# Fitting a minibinder to a recombinase catalytic domain

The surface this binder covers combines helices, the edge of a strand and adjoining loops, with nonpolar side chains lying among charged ones. It belongs to the target, a bacterial resolvase/invertase-type recombinase catalytic domain-containing protein.

Target sequence, possibly one domain of the protein: MTEEKFTAVYLMVRKEELRPEDEGSYEKPLAAQREACLAFIRENLPAEDQDAVSIYTSRSQLFMDMDRKKVKRLVVYELDRLAADTKELEGILFECRSAGVPVLAVR

Starting minibinder, 67 residues: MSKEEIIEKIAEKFEEGGEEAEKEIRELLKELAKHLTGIDKKLALSNSPKVMIEFARILVLNHFVKQ

The predicted pose of the binder on its target:
Amino acid sequence: MTEEKFTAVYLMVRKEELRPEDEGSYEKPLAAQREACLAFIRENLPAEDQDAVSIYTSRSQLFMDMDRKKVKRLVVYELDRLAADTKELEGILFECRSAGVPVLAVR
Amino acid sequence: MSKEEIIEKIAEKFEEGGEEAEKEIRELLKELAKHLTGIDKKLALSNSPKVMIEFARILVLNHFVKQ
Repeated sequence: MTEEKFTAVYLMVRKEELRPEDEGSYEKPLAAQREACLAFIRENLPAEDQDAVSIYTSRSQLFMDMDRKKVKRLVVYELDRLAADTKELEGILFECRSAGVPVLAVR
Repeated sequence: MSKEEIIEKIAEKFEEGGEEAEKEIRELLKELAKHLTGIDKKLALSNSPKVMIEFARILVLNHFVKQ
């Protein structure tokens, strides 16, 4: 494992997942997703990983950093945050494997 | 078998390694799919054996990280 890498958290909420009380804003559901992923990190990863966390809402930026060997592991709330389409998700999982980036899902 | 018991068996097969172990992992994933929904179920039942194996690796990793 390369030193100085960080744990990446990728957040994504789709429009159809917004509730009426969200009133069209992604802020609360993204924050809830972020907190669930951070809680997972606190509960399950060692102390040295707690301060090296980067949060992404851009898949292209995430994969750019993965290609640059900056990412130690990827945490998502669930795998379908990465893609809704199974074929696309399959490709993403192969890209993570090629970059040597383990994937963890909270759910 | 429970979901957790199936995942533990998958982990054992990864330790054994080899083509026969991977075939057994794919069969265990089909059994596991009965406990899954959504994208997880679709991955467990993927038409691509390589995808099935990569998903199995994620399941095993998640299982033991949560220990």

All structures and binding outcomes described here come from computation, and none from experiment.

At the start, the binder's third helix lies against target D80, T86 and L89. Its fourth helix runs from target E90 past L93 and R97 to the strand holding V103, L104 and A105, and ends near target F40 and N44. Each round makes a substitution in the parent, the best design so far, and compares the two.

## Round 1: V51L

Binder V51, in helix 4, rests against target E90. What happens when it becomes leucine, one carbon larger?

Result: V51L ranks higher and becomes the parent. Leucine keeps E90 and also reaches target T86. Binder L43 now meets target L79 and binder E54 meets target L93, while binder I39 leaves target L89 and binder K66 loses its hydrogen bond to the target V106 backbone. The longer side chain probably fills the space beside the target helix better.

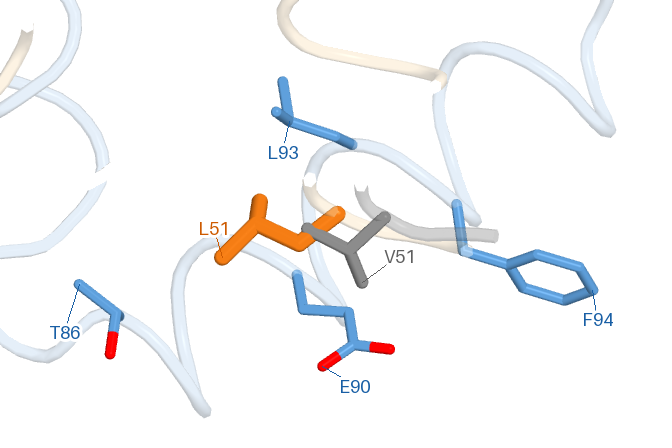
V51L beside target T86, E90, L93 and F94, with the old side chain gray, the new one orange and target residues blue. Each close-up shows one of several predicted models, with close polar atoms joined by dashes; some don't hold up in repeat predictions, and the text doesn't count them.

## Round 2: R57Y

Binder R57, in helix 4, lies against target R97, placing like charges close together. How does an uncharged tyrosine compare?

Result: R57Y ranks lower, so the parent stays. Tyrosine still touches R97, and binder K66 gains hydrogen bonds to the target backbone at A105 and V106, but binder L43 loses target L79. Relieving an apparent repulsion is not enough here, perhaps because nonpolar packing suffers elsewhere.

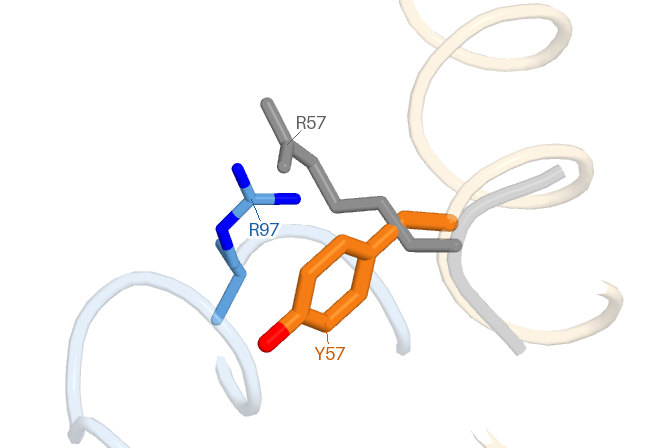
R57Y next to target R97.

## Round 3: R57P

Proline also removes the charge at binder position 57. What does it do to the ranking?

Result: The R57P design ranks lower and is set aside. Position 57 no longer holds a consistent contact with the target. Although some contacts form elsewhere, binder L43 and I58 both lose target L79, and binder L51 loses target T86. Proline lacks the backbone hydrogen that helices use for bonding, so it may distort helix 4.

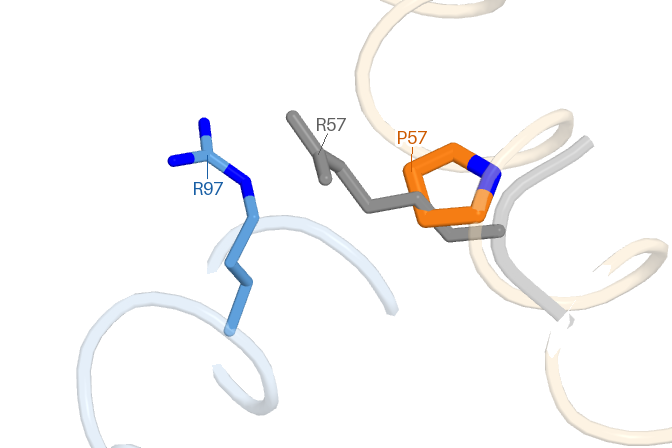
R57P with target R97.

## Round 4: K50G

Binder K50, in helix 4, only grazes target E90. Does removing its side chain matter?

Result: K50G ranks about level with the parent and is not kept. Glycine stays in marginal contact with E90, and the backbone of binder L51 gains a hydrogen bond to that glutamate. The lysine side chain seems to contribute little.

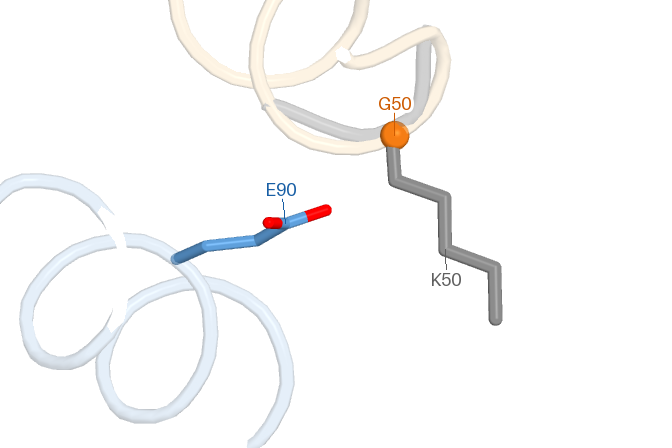
K50G near target E90.

## Round 5: N62W

In helix 4, binder N62 touches target L104 and hydrogen-bonds to the backbone of target A105. What follows if tryptophan takes its place?

Result: N62W ranks far lower and is dropped. The variant cannot be placed reliably on the target, so its contacts are unknown. A small amide suits the exposed backbone of a strand, whereas tryptophan probably neither fits the space nor reproduces that bond.

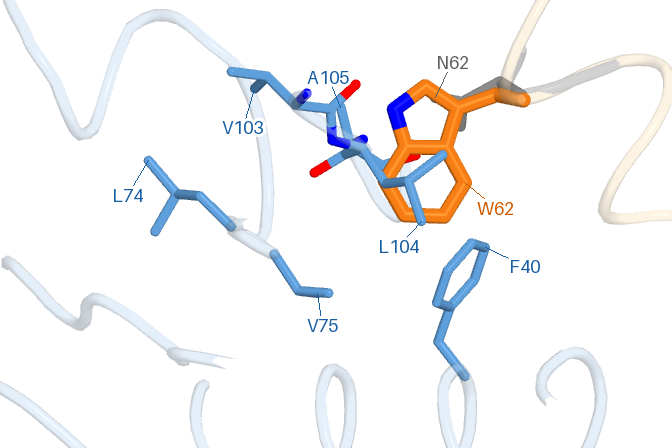
N62W laid onto the parent's pose, among target F40, L74, V75, V103, L104 and A105.

## Round 6: R26I

Binder R26 sits in helix 2 and makes no lasting contact with the target. What is the effect of isoleucine there?

Result: With R26I the design ranks higher, and the substitution is carried forward. Isoleucine does not engage the target either, so the contacts do not explain the gain.

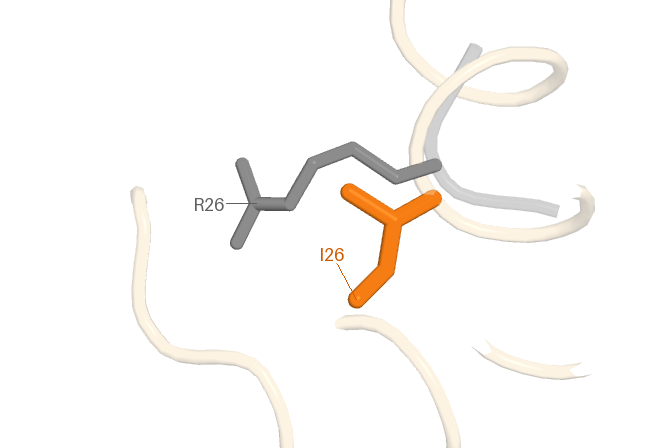
R26I, with no target residue close enough to draw.

## Round 7: I58A

Binder I58, in helix 4, sits among target L79, L93 and V103. How does the smaller, helix-friendly alanine fare?

Result: I58A ranks far lower, and isoleucine stays. Alanine loses L79 and L93 and only brushes V103. Isoleucine bridges nonpolar side chains from the target's helices and strand, and trimming it to a methyl group likely leaves a cavity in the middle of the interface.

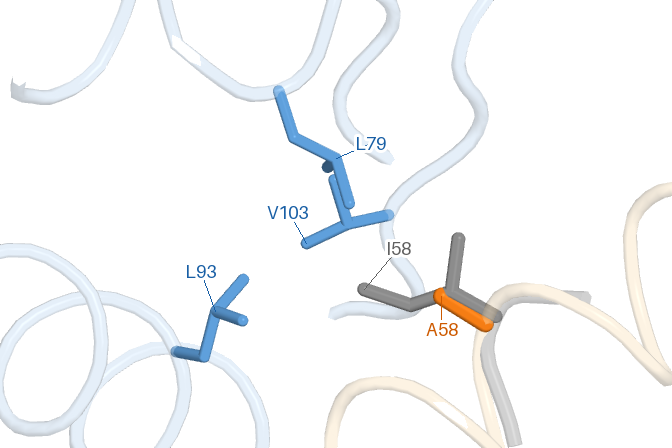
I58A facing target L79, L93 and V103.

## Round 8: V65L

Near the end of helix 4, binder V65 touches target N44 and L104. What does a change from valine to leucine do here?

Result: V65L ranks lower and is discarded. Leucine keeps those neighbors and adds target F40 and L45, while binder E54 shifts its packing from target R97 to F94. The added bulk may nudge the helix out of its preferred position, so touching more residues need not mean fitting better.

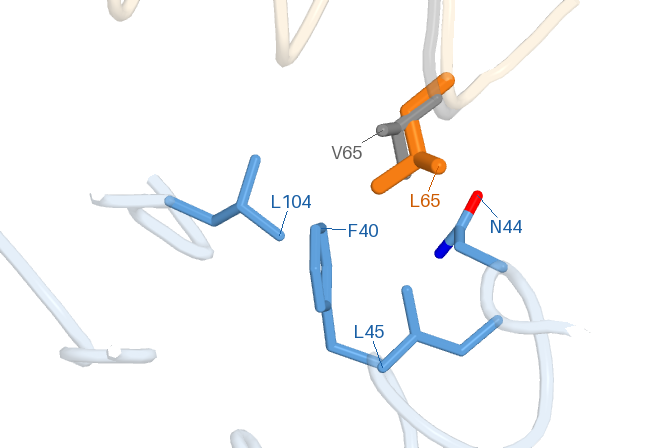
V65L among target F40, N44, L45 and L104.

## Round 9: F14L

Binder F14 belongs to helix 1, away from the interface. Does exchanging its ring for leucine make a difference?

Result: F14L leaves the ranking essentially unchanged, and the parent stands. Neither residue has a regular partner on the target, and leucine presumably serves the binder's fold about as well.

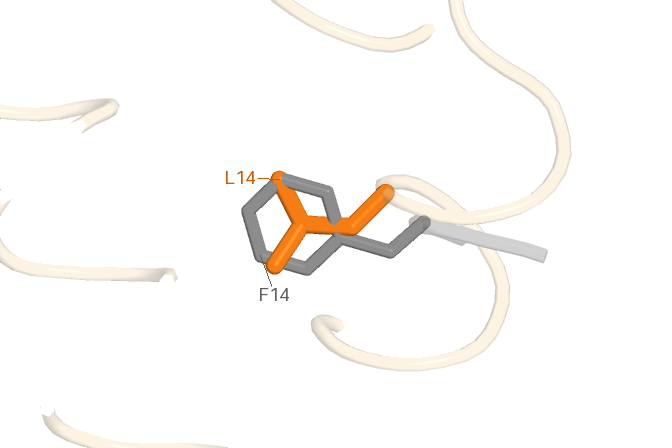
F14L, with no target residue near enough to show.

## Round 10: D40N

Binder D40, in helix 3, lightly touches target L79. What happens with asparagine, similar in shape but neutral?

Result: D40N ranks higher and joins the parent. Asparagine hydrogen-bonds to the backbone of target R107, although packing is lost between binder E54 and target R97 and between binder K66 and target F40. An amide can donate a hydrogen bond where charged aspartate cannot. Removing a negative charge near target E78 and D80 may also help.

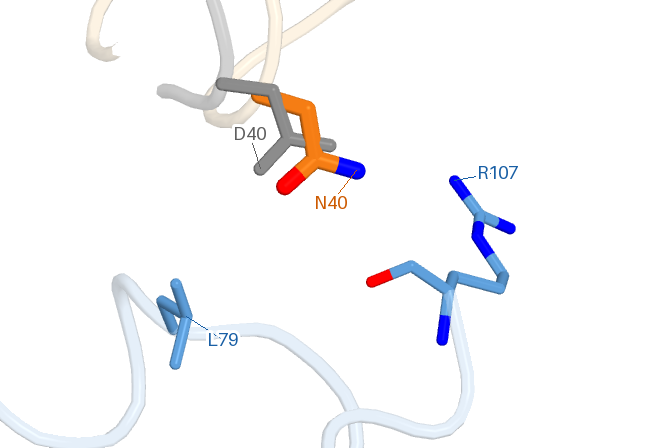
D40N beside target L79 and R107.

## Round 11: M52R

Binder M52 is in helix 4 but has no consistent target contact. How does arginine do in its place?

Result: The design with M52R ranks lower, so methionine remains. Arginine finds no target partner either, and binder E54 loses target L93. The contacts explain little, but methionine may support the binder's own packing in a way a charged residue cannot.

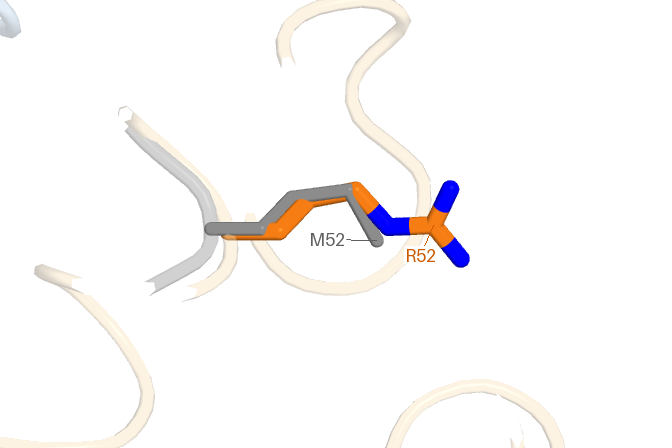
M52R, with no target residue within drawing distance.

## Round 12: E54S

Binder E54, in helix 4, touches target L93 and forms a salt bridge with target R97. What if it is shortened to serine?

Result: E54S ranks about the same and is not adopted. Serine keeps L93 but gives up the salt bridge, and binder N40 loses its bond to target R107. Meanwhile binder K50 settles against target E90, and binder K66 against target F40. Either the lost polar contacts are worth little or the new packing offsets them.

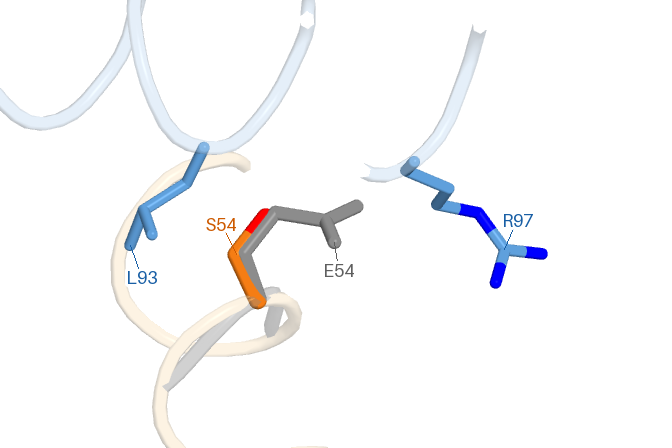
E54S with target L93 and R97.

## Round 13: I39P

Binder I39, in helix 3, leans on target D80. How does proline behave at this position?

Result: I39P ranks lower, leaving the parent in place. Proline still touches D80 and binder K50 gains target E90, but binder K42 comes away from target T86. The rigid ring may alter how helix 3 sits against the target.

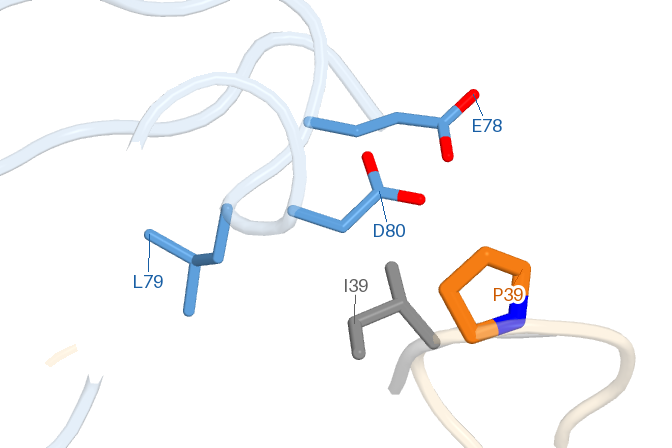
I39P near target E78, L79 and D80.

## Round 14: N40Y

Binder N40 hydrogen-bonds to the backbone of target R107. What comes of tyrosine, a larger residue that can also donate a hydrogen bond?

Result: N40Y ranks far lower and is not kept. Tyrosine lies against target E78, L79 and R107 and bonds to the backbones of L79 and R107. Other contacts form too, but binder K42, L43 and E54 lose target T86, L79 and L93, respectively. The ring plausibly makes room for itself at the expense of the surrounding fit.

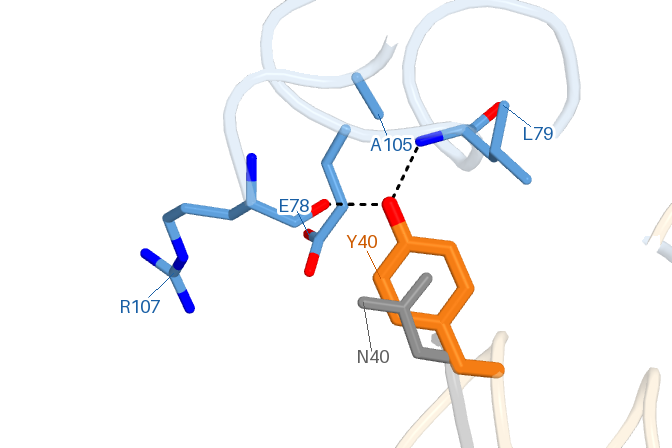
N40Y among target E78, L79, A105 and R107.

## Round 15: K50R

Binder K50 is still just within reach of target E90. Does arginine, with its broader charged group, change anything?

Result: K50R roughly ties with the parent, which is retained. Arginine contacts target E90 and F94 and forms a salt bridge with E90. Binder K66 regains target F40, while binder N40 loses its bond to target R107. Since glycine also made little difference, position 50 appears tolerant.

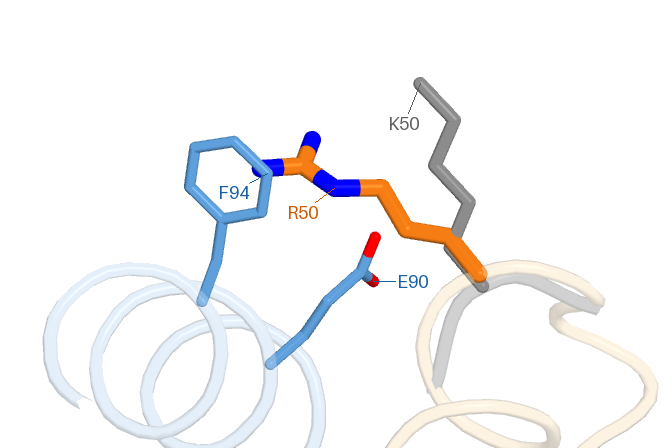
K50R beside target E90 and F94.

## Round 16: R57S

Binder R57 still faces the like charge of target R97. How does a small, polar serine compare?

Result: R57S ranks about even, and arginine stays. Serine replaces the like-charge contact with a hydrogen bond to R97. Binder E54 and K66 regain their packing against target R97 and F40, respectively, while binder N40 loses its bond to target R107. No uncharged replacement tried here ranks higher, which suggests the repulsion costs little.

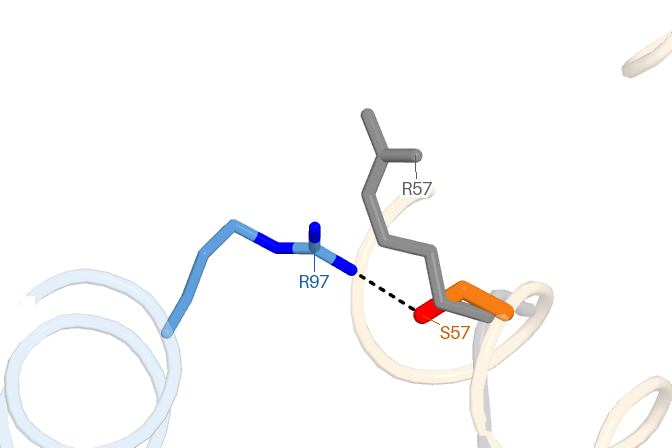
R57S next to target R97.

## The best design and what the target wants

The best design carries R26I/D40N/V51L. It ranks far higher than the start, and its interface is predicted with confidence.

Final sequence: MSKEEIIEKIAEKFEEGGEEAEKEIIELLKELAKHLTGINKKLALSNSPKLMIEFARILVLNHFVKQ

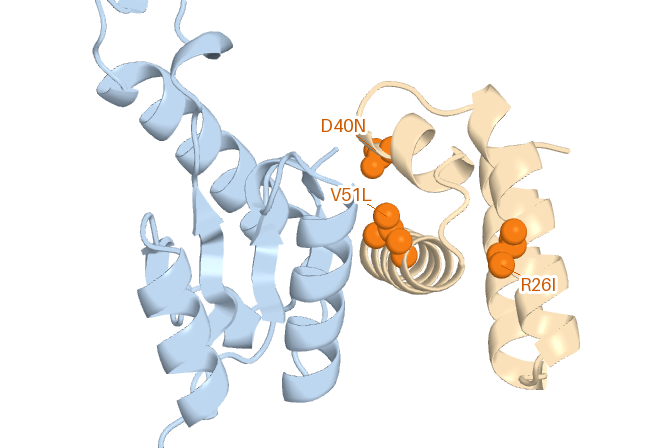
The whole final complex, with the target pale blue, the binder pale orange and the side chains of R26I/D40N/V51L as orange spheres.

The predictions favor a closely fitted nonpolar center. Binder I58 spans target L79, L93 and V103 and appears to need a substantial hydrophobic side chain. At binder position 51, leucine is preferred to valine against target T86 and E90, while at 65 valine is preferred to leucine. Binder L43 and F55 also cover target L79, and binder L61 covers target P102 and L104, though these positions were not varied.

Where the target exposes backbone, the predictions favor small neutral amides: binder N62 at target A105, and binder N40 at target R107. Salt bridges seem less decisive, since gaining one at binder position 50 or losing one at 54 leaves predicted binding about the same. Away from the interface, isoleucine is favored over arginine at binder position 26, for reasons the contacts do not show.

The binder substitutions to avoid, by these predictions, are large aromatics at 40 and 62, alanine at 58, proline at 39 or 57, tyrosine at 57 and arginine at 52. On this surface, a side chain that fits its space is expected to serve better than one that simply touches more of the target.